# Substitutions in a minibinder against VCH-CASS1

The target was the bacterial integron cassette protein VCH-CASS1 chain domain-containing protein.

Target sequence: MKSVDYLVRVHLLPQDLALAIKDENDRLYDTAKLYSFLIESNLLWRVWSIDTYGRVWVEINFVNDDDEEEFHTLMLDPGTYKEVEYDTYQVLET

Starting binder: QIELPAVFKLKDGSDAVFSVNENGETIVQVFRRPQIIFVEKLENFDVDDIPAILRWIIENVLN

The predicted pose of the binder on its target:
């Protein structure tokens, strides 16, 4: 079981979301937009939770077109993201 | 030698993450649980610059 606090890069939009993004009335439309944002950002995102079913959750934050901060939690589908391996350093001063 | 991606854990619990993105650009992201609070593309990046960059982050982003 993986611990939380690892980093991921999201590279693939699940097919149900790829369909949902085409219809603003789809119940998954907003989720599809958020998932697309993760991919298009080209950033690393921190896994903050793994639920009891092994599902991986990330927290997303950004400033929207109205200059308001948005905060969202999104479940990532298996096969759509890659765990990023990294070296860790402790900065003890400052 | 420091290799990217590298995570620097700061005294206040923040993480400064240096990575190379899919466009070959070096990016620093600062996380303060659970959020990204700072992102910057680093031009002409050299790993020897990391201590100075971290000091700047501590003084200007985390304060």
């Amino acid at each position: 079981m993986k611990s939380v606090d690892y980093l991921v890069r999201v590279h693939l939009l699940p097919q149900d979301l790829a369909l949902a993004i085409k219809d603003e009335n789809d119940r998954l439309y907003d989720t599809a937009k958020l998932y697309s944002f993760l991919i298009e950002s080209n950033l690393l995102w921190r896994v903050w939770s793994i639920d009891t079913y092994g599902r991986v959750w990330v927290e997303i934050n950004f400033v929207n077109d109205d200059d308001e901060e948005e905060f969202h939690t999104l479940m990532l589908d298996p096969g759509t993201y890659k765990e990023v391996e990294y070296d860790t350093y402790q900065v003890l001063e400052t | 030698q420091i290799e990217l991606p590298a995570v620097f854990k700061l005294k206040d619990g923040s993480d400064a993450v240096f990575s190379v993105n899919e466009n070959g650009e070096t990016i620093v992201q600062v996380f303060r649980r659970p959020q990204i609070i700072f992102v910057e593309k680093l031009e002409n990046f050299d790993v020897d610059d990391i201590p100075a960059i971290l000091r700047w982050i501590i003084e200007n982003v985390l304060n």

All structures and binding outcomes here were computed, and none was tested experimentally.

## Variant 1: E22K, I36L

With E22K and I36L included, the binder was predicted to underperform the starting design. Binder E22 had lain against target R9 and made a backbone hydrogen bond to target N42; K22 only rested on N42. Binder L36 kept the isoleucine's contacts with target W45 and N61. Lysine may have been unwelcome near the positive R9, though its effect was not isolated. The starting design remained the current lead.

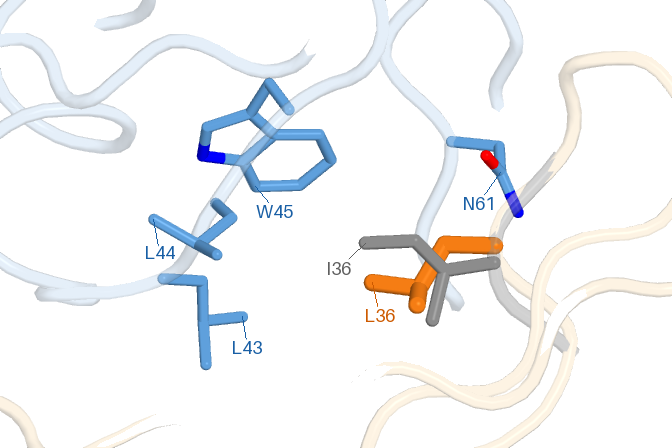
I36L beside target L43, L44, W45 and N61, with the old side chain gray, the new one orange and target residues blue. Only one of the repeated predictions is pictured each time, with dashes for its possible hydrogen bonds; the text counts only contacts that most of the models share.

## Variant 2: I2F, E3D

I2F and E3D left the binder neither more nor less potent in the prediction. Binder F2 lay against target Y89 as isoleucine had, while D3 placed its negative charge near target D87. Neither substitution was kept.

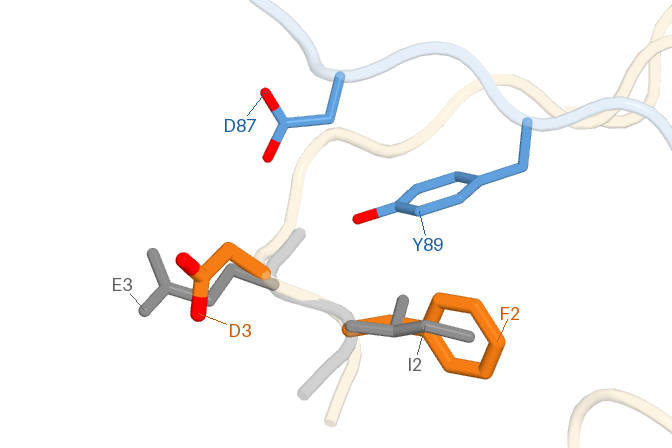
I2F and E3D with target D87 and Y89.

## Variant 3: E22D, I53V

After E22D and I53V, the binder was expected to bind as before. The shorter binder D22 traded packing against target R9 for N42 and retained the backbone hydrogen bond. Binder position 53, in the helix, had no stable target contact either way. The current lead stood.

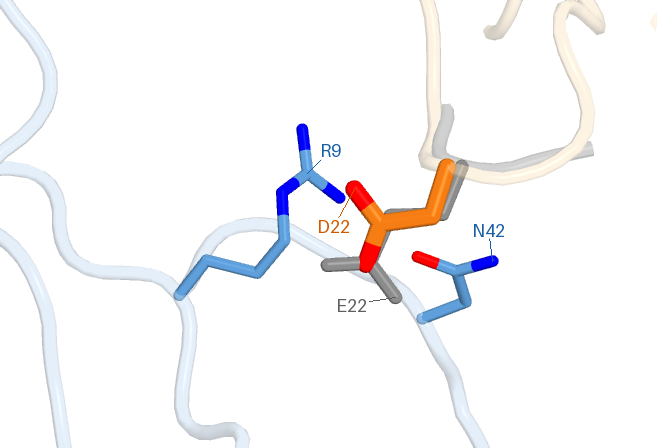
E22D with target R9 and N42.

## Variant 4: V7L, P34G

V7L and P34G seemed to help predicted binding. In the binder's first strand, L7 preserved the contact with target Y86 and the backbone hydrogen bonds to D87 and Y89. Binder G34, in a loop, largely gave up the proline's contact with target E59. Binder P5 also reached target Y86, while binder K9 left target Q90. These shifts did not clearly explain the gain. The variant became the current lead.

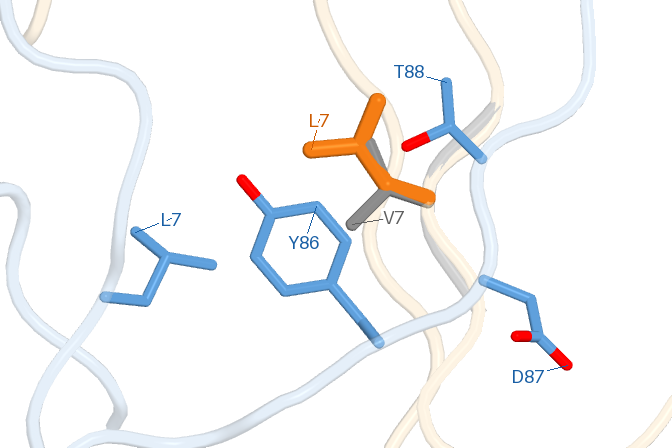
Binder V7L with target L7, Y86, D87 and T88.

## Variant 5: A6M, L54P

For the A6M and L54P variant, the modelled interface bound far worse. Binder M6 stayed on target Y89, but binder I2 lost that ring. Binder P54 gained contact with target V91, yet proline lacks a backbone amide hydrogen and may have disrupted the helix. Crowding around Y89 was another possible cause. Both substitutions were dropped.

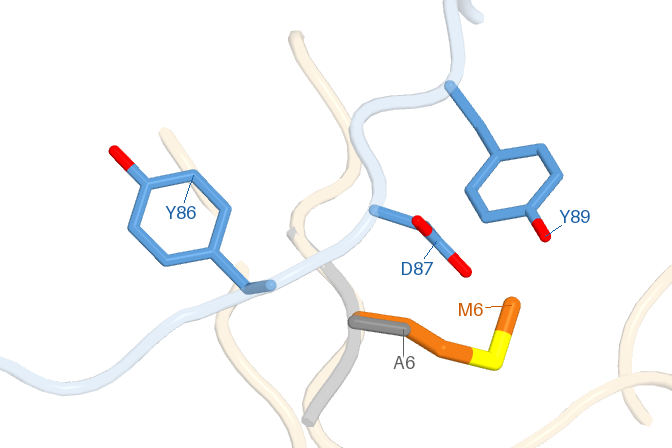
A6M with target Y86, D87 and Y89.

## Variant 6: L7V, E22D, N23H

Carrying L7V, E22D and N23H, the binder was predicted to outbind the current lead. The restored binder V7 kept the strand pairing, and binder K9 regained target Q90. Binder D22 left target R9 and settled against N42, adding a hydrogen bond alongside its backbone one; binder H23 only grazed N42. The firmer hold on N42 plausibly helped, but E22D had brought no gain alongside I53V, so context probably mattered. All three were carried forward.

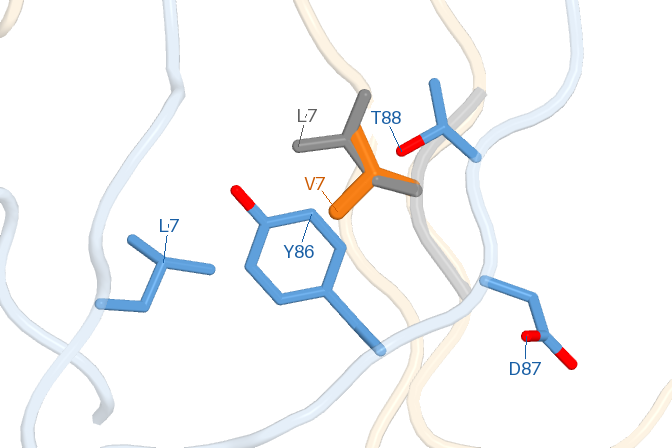
Binder L7V with target L7, Y86, D87 and T88.

## Variant 7: K9R, I36L

K9R and I36L left predicted potency about the same. Binder R9 lost target T88 but kept Q90 and the backbone hydrogen bonds to Y89 and V91. Binder L36 again reproduced the isoleucine's contacts. These conservative substitutions appeared tolerated but were not adopted.

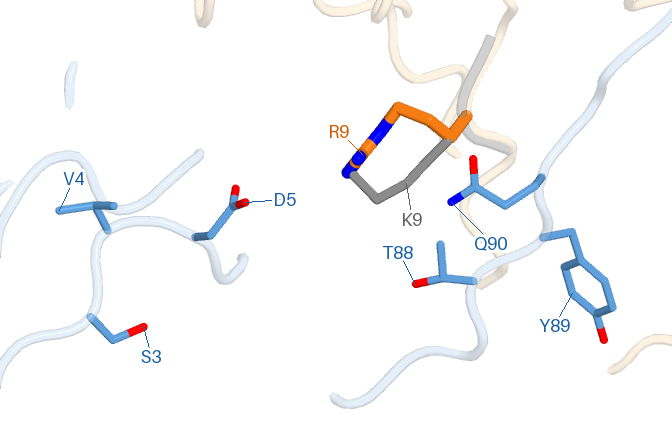
K9R with target T88, Y89 and Q90.

## Variant 8: P5R, A6I

After P5R and A6I, the binder was expected to bind far more loosely. Binder R5 added contact with target Y86, and binder I6 remained on Y89. However, binder I2 lost Y89, and binder D22 lost its hydrogen bonds to target N42. As with A6M, a larger residue at position 6 coincided with I2 leaving the ring, suggesting limited room. The pair was discarded.

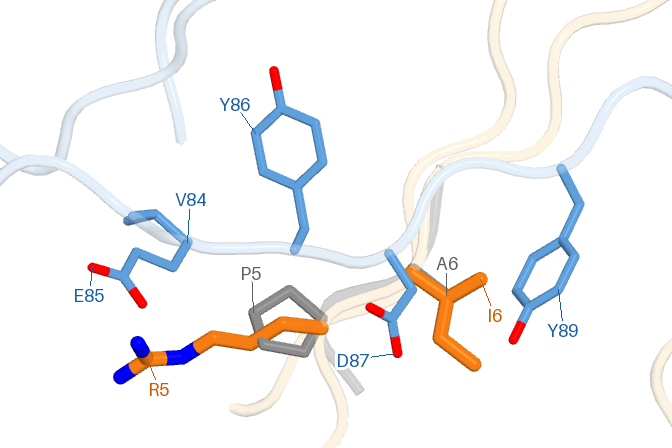
P5R and A6I with target V84, Y86, D87 and Y89.

## Variant 9: K9W, Q29M

For the K9W and Q29M variant, computed binding was far worse. The binder could not be placed reliably, so its new contacts were unknown. In the current lead, binder K9 lay along target T88 and Q90, while binder Q29 touched target L43 and L44 and hydrogen-bonded to the L44 backbone. Tryptophan's bulk or methionine's inability to replace that bond could have been responsible. Neither was kept.

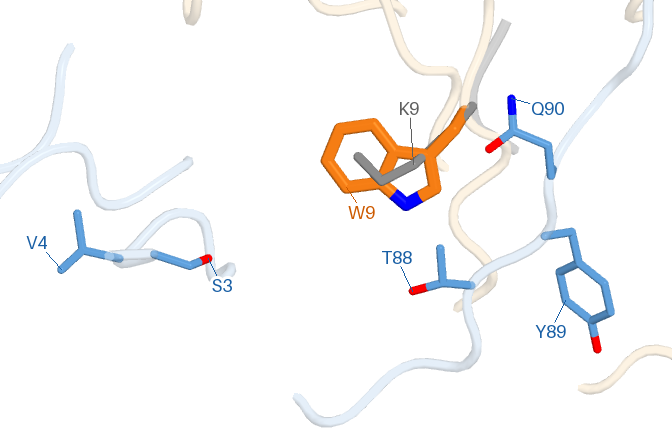
K9W with target T88, Y89 and Q90.

## Variant 10: K11Q, Q29E

With K11Q and Q29E present, the binder was predicted to underperform the current lead. Binder K11 had only brushed the target, whereas Q11 hydrogen-bonded to the target L92 backbone. Binder E29 retained the glutamine's contacts, and binder D15 gained a salt bridge to target R46, but binder D22 lost a hydrogen bond to N42. Placing a charge against the nonpolar target L43 and L44 may have outweighed the gains. The current lead stood.

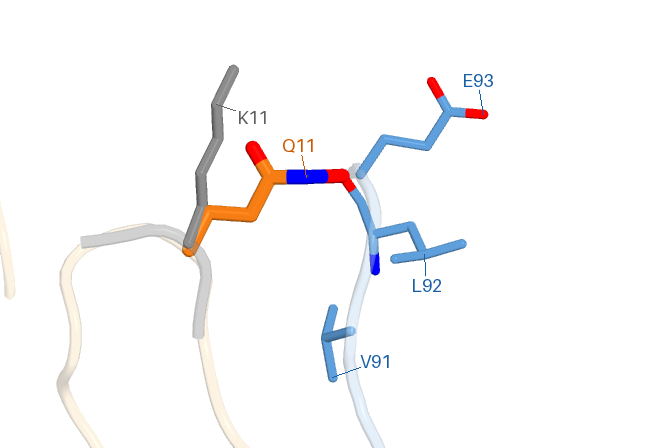
K11Q with target V91, L92 and E93.

## Variant 11: K9V, V20I, D22E

K9V, V20I and D22E rendered the binder less potent in the prediction. Binder V9 kept its backbone pairing but lost target T88, and binder I20 gained a backbone hydrogen bond to target R9. Binder E22 returned to that arginine and abandoned N42. The losses at target T88 and N42 were both plausible causes, and the variant was set aside.

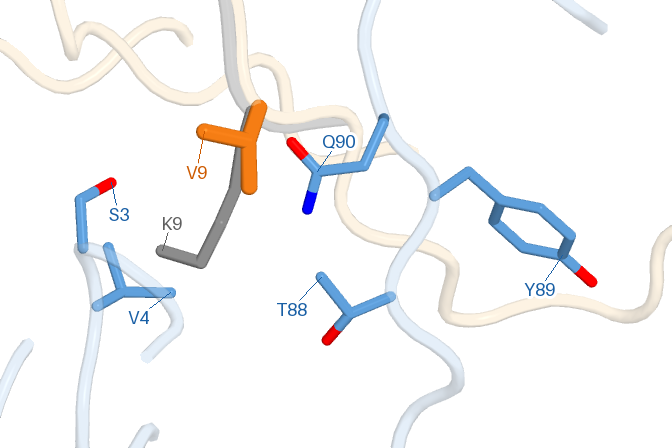
K9V with target T88, Y89 and Q90.

## Variant 12: V7E, F31E, Q35N

After V7E, F31E and Q35N, the modelled binder bound much more loosely. Both new glutamates formed salt bridges with target R46, but binder E31 lost the phenylalanine's packing against target V4 and L7. The shorter binder N35 no longer reached target F71, and binder I36 lost its backbone hydrogen bond to N61. Charge pairing apparently could not replace the nonpolar packing. None was retained.

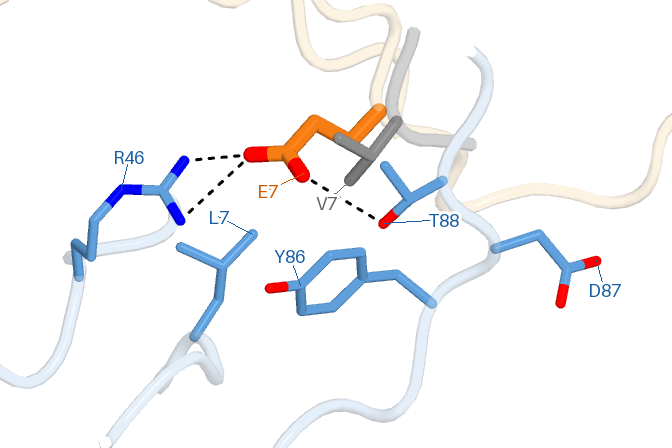
V7E with target L7, R46, Y86, D87 and T88.

## Variant 13: G13Y, N21W

G13Y and N21W seemed to hurt predicted binding severely. Binder position 13 made no lasting target contact before or after. Binder W21 pressed against target N42 and L43, where asparagine had made little contact, and neighbouring binder D22 lost its entire hold on N42. The large ring may have displaced that loop. The current lead was unchanged.

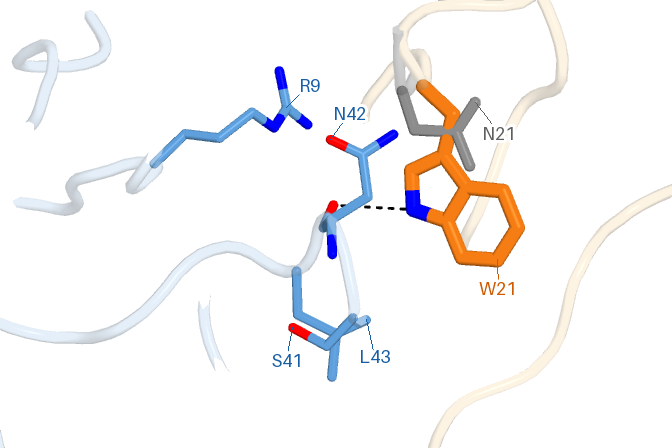
N21W with target R9, S41, N42 and L43.

## Variant 14: R33K, W56Y

For the R33K and W56Y variant, the computed interface bound better. Binder K33 only skimmed target E59, as arginine had, and helix position 56 remained without stable target contact. Elsewhere, binder D22 gained a hydrogen bond to target H11. The substituted residues' own contacts did not explain the improvement, which may have been indirect. This variant became the current lead.

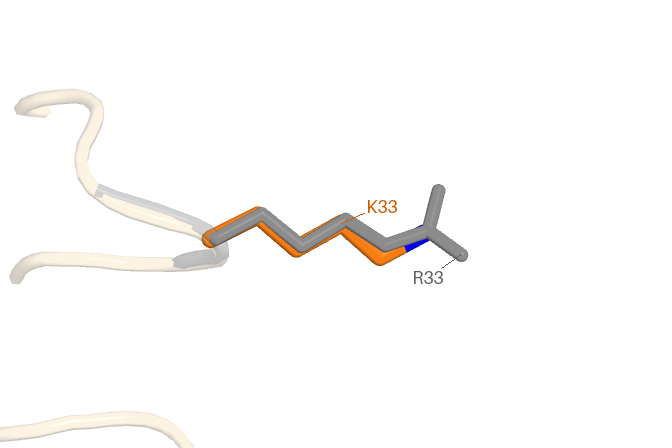
R33K, with no target residue near enough to be drawn.

## Variant 15: K11E, S19L, H23N

With K11E, S19L and H23N included, the binder was predicted to fall far below the current lead. The three positions kept their contacts with target E93, L44 and, faintly, N42, respectively. Binder D22 gained a salt bridge to target R9 but lost its side-chain hydrogen bonds to H11 and N42. That rearrangement, or repulsion between binder E11 and target E93, might have explained the drop. All three were discarded.

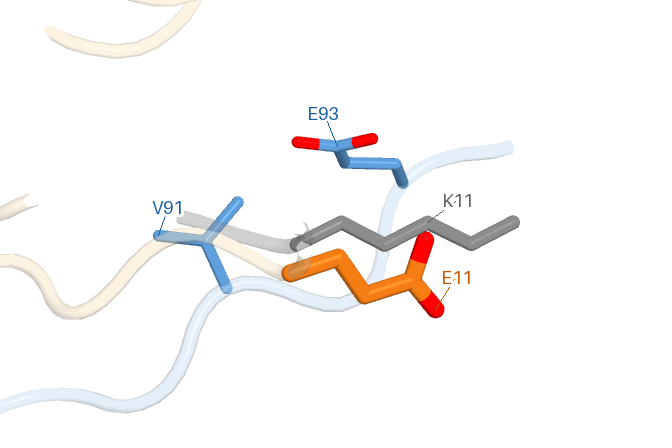
K11E with target V91 and E93.

## Variant 16: G34Q, I36S

G34Q and I36S lowered the binder's predicted potency. Binder Q34 lay against target R46 and W48, where glycine had offered little. Binder S36 kept the backbone hydrogen bond to target N61 but lost W45, and binder Q35 lost target F71. Giving up these aromatic contacts probably cost more than the new packing supplied. The pair was not kept.

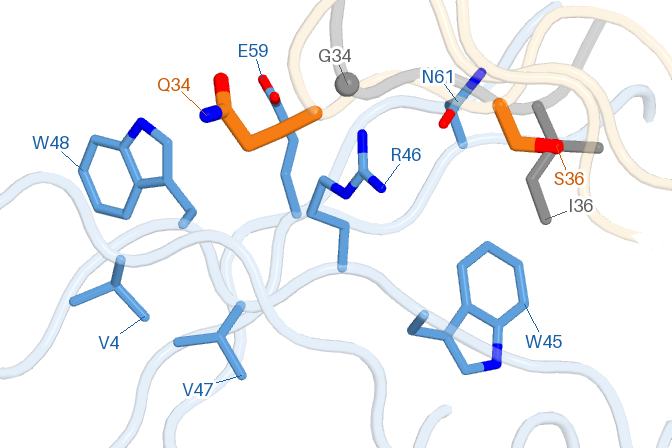
G34Q and I36S with target W45, R46, W48 and N61.

## Final design

Variant 14 was the best overall and was predicted to bind far better than the start, with a confidently modelled interface. It carried E22D, N23H, R33K, P34G and W56Y.

Final binder: QIELPAVFKLKDGSDAVFSVNDHGETIVQVFRKGQIIFVEKLENFDVDDIPAILRYIIENVLN

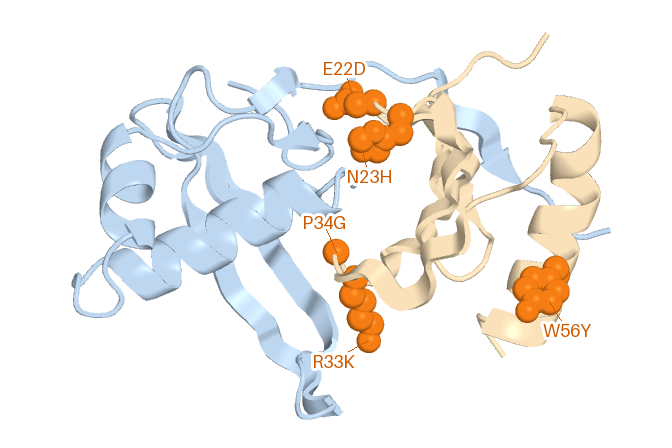
The final complex, with the target pale blue, the binder pale orange and side chains differing from the start as orange spheres.

## What the predictions favored

Substitutions always came in groups, so preferences at single positions remained inferences. The predictions favored backbone pairing of binder P5, V7 and K9 with target D87, Y89 and V91, backed by nonpolar I2, F8 and L10. This stretch suited a small alanine at 6, valine or leucine at 7, and lysine or arginine at 9.

Elsewhere, they favored a short hydrogen-bonding aspartate at binder 22 for target H11 and N42, and a neutral glutamine at 29 for the target L44 backbone. Packing came from an aromatic binder F31 on target L7 and R46, a Q35 long enough to reach target F71, and isoleucine or leucine at 36 on target W45.

The predictions disfavored variants with bulk at binder 6 or 21, tryptophan at 9, lysine at 22, proline at helix position 54, serine at 36, or glutamate at 7, 11, 29 or 31, even when new salt bridges formed.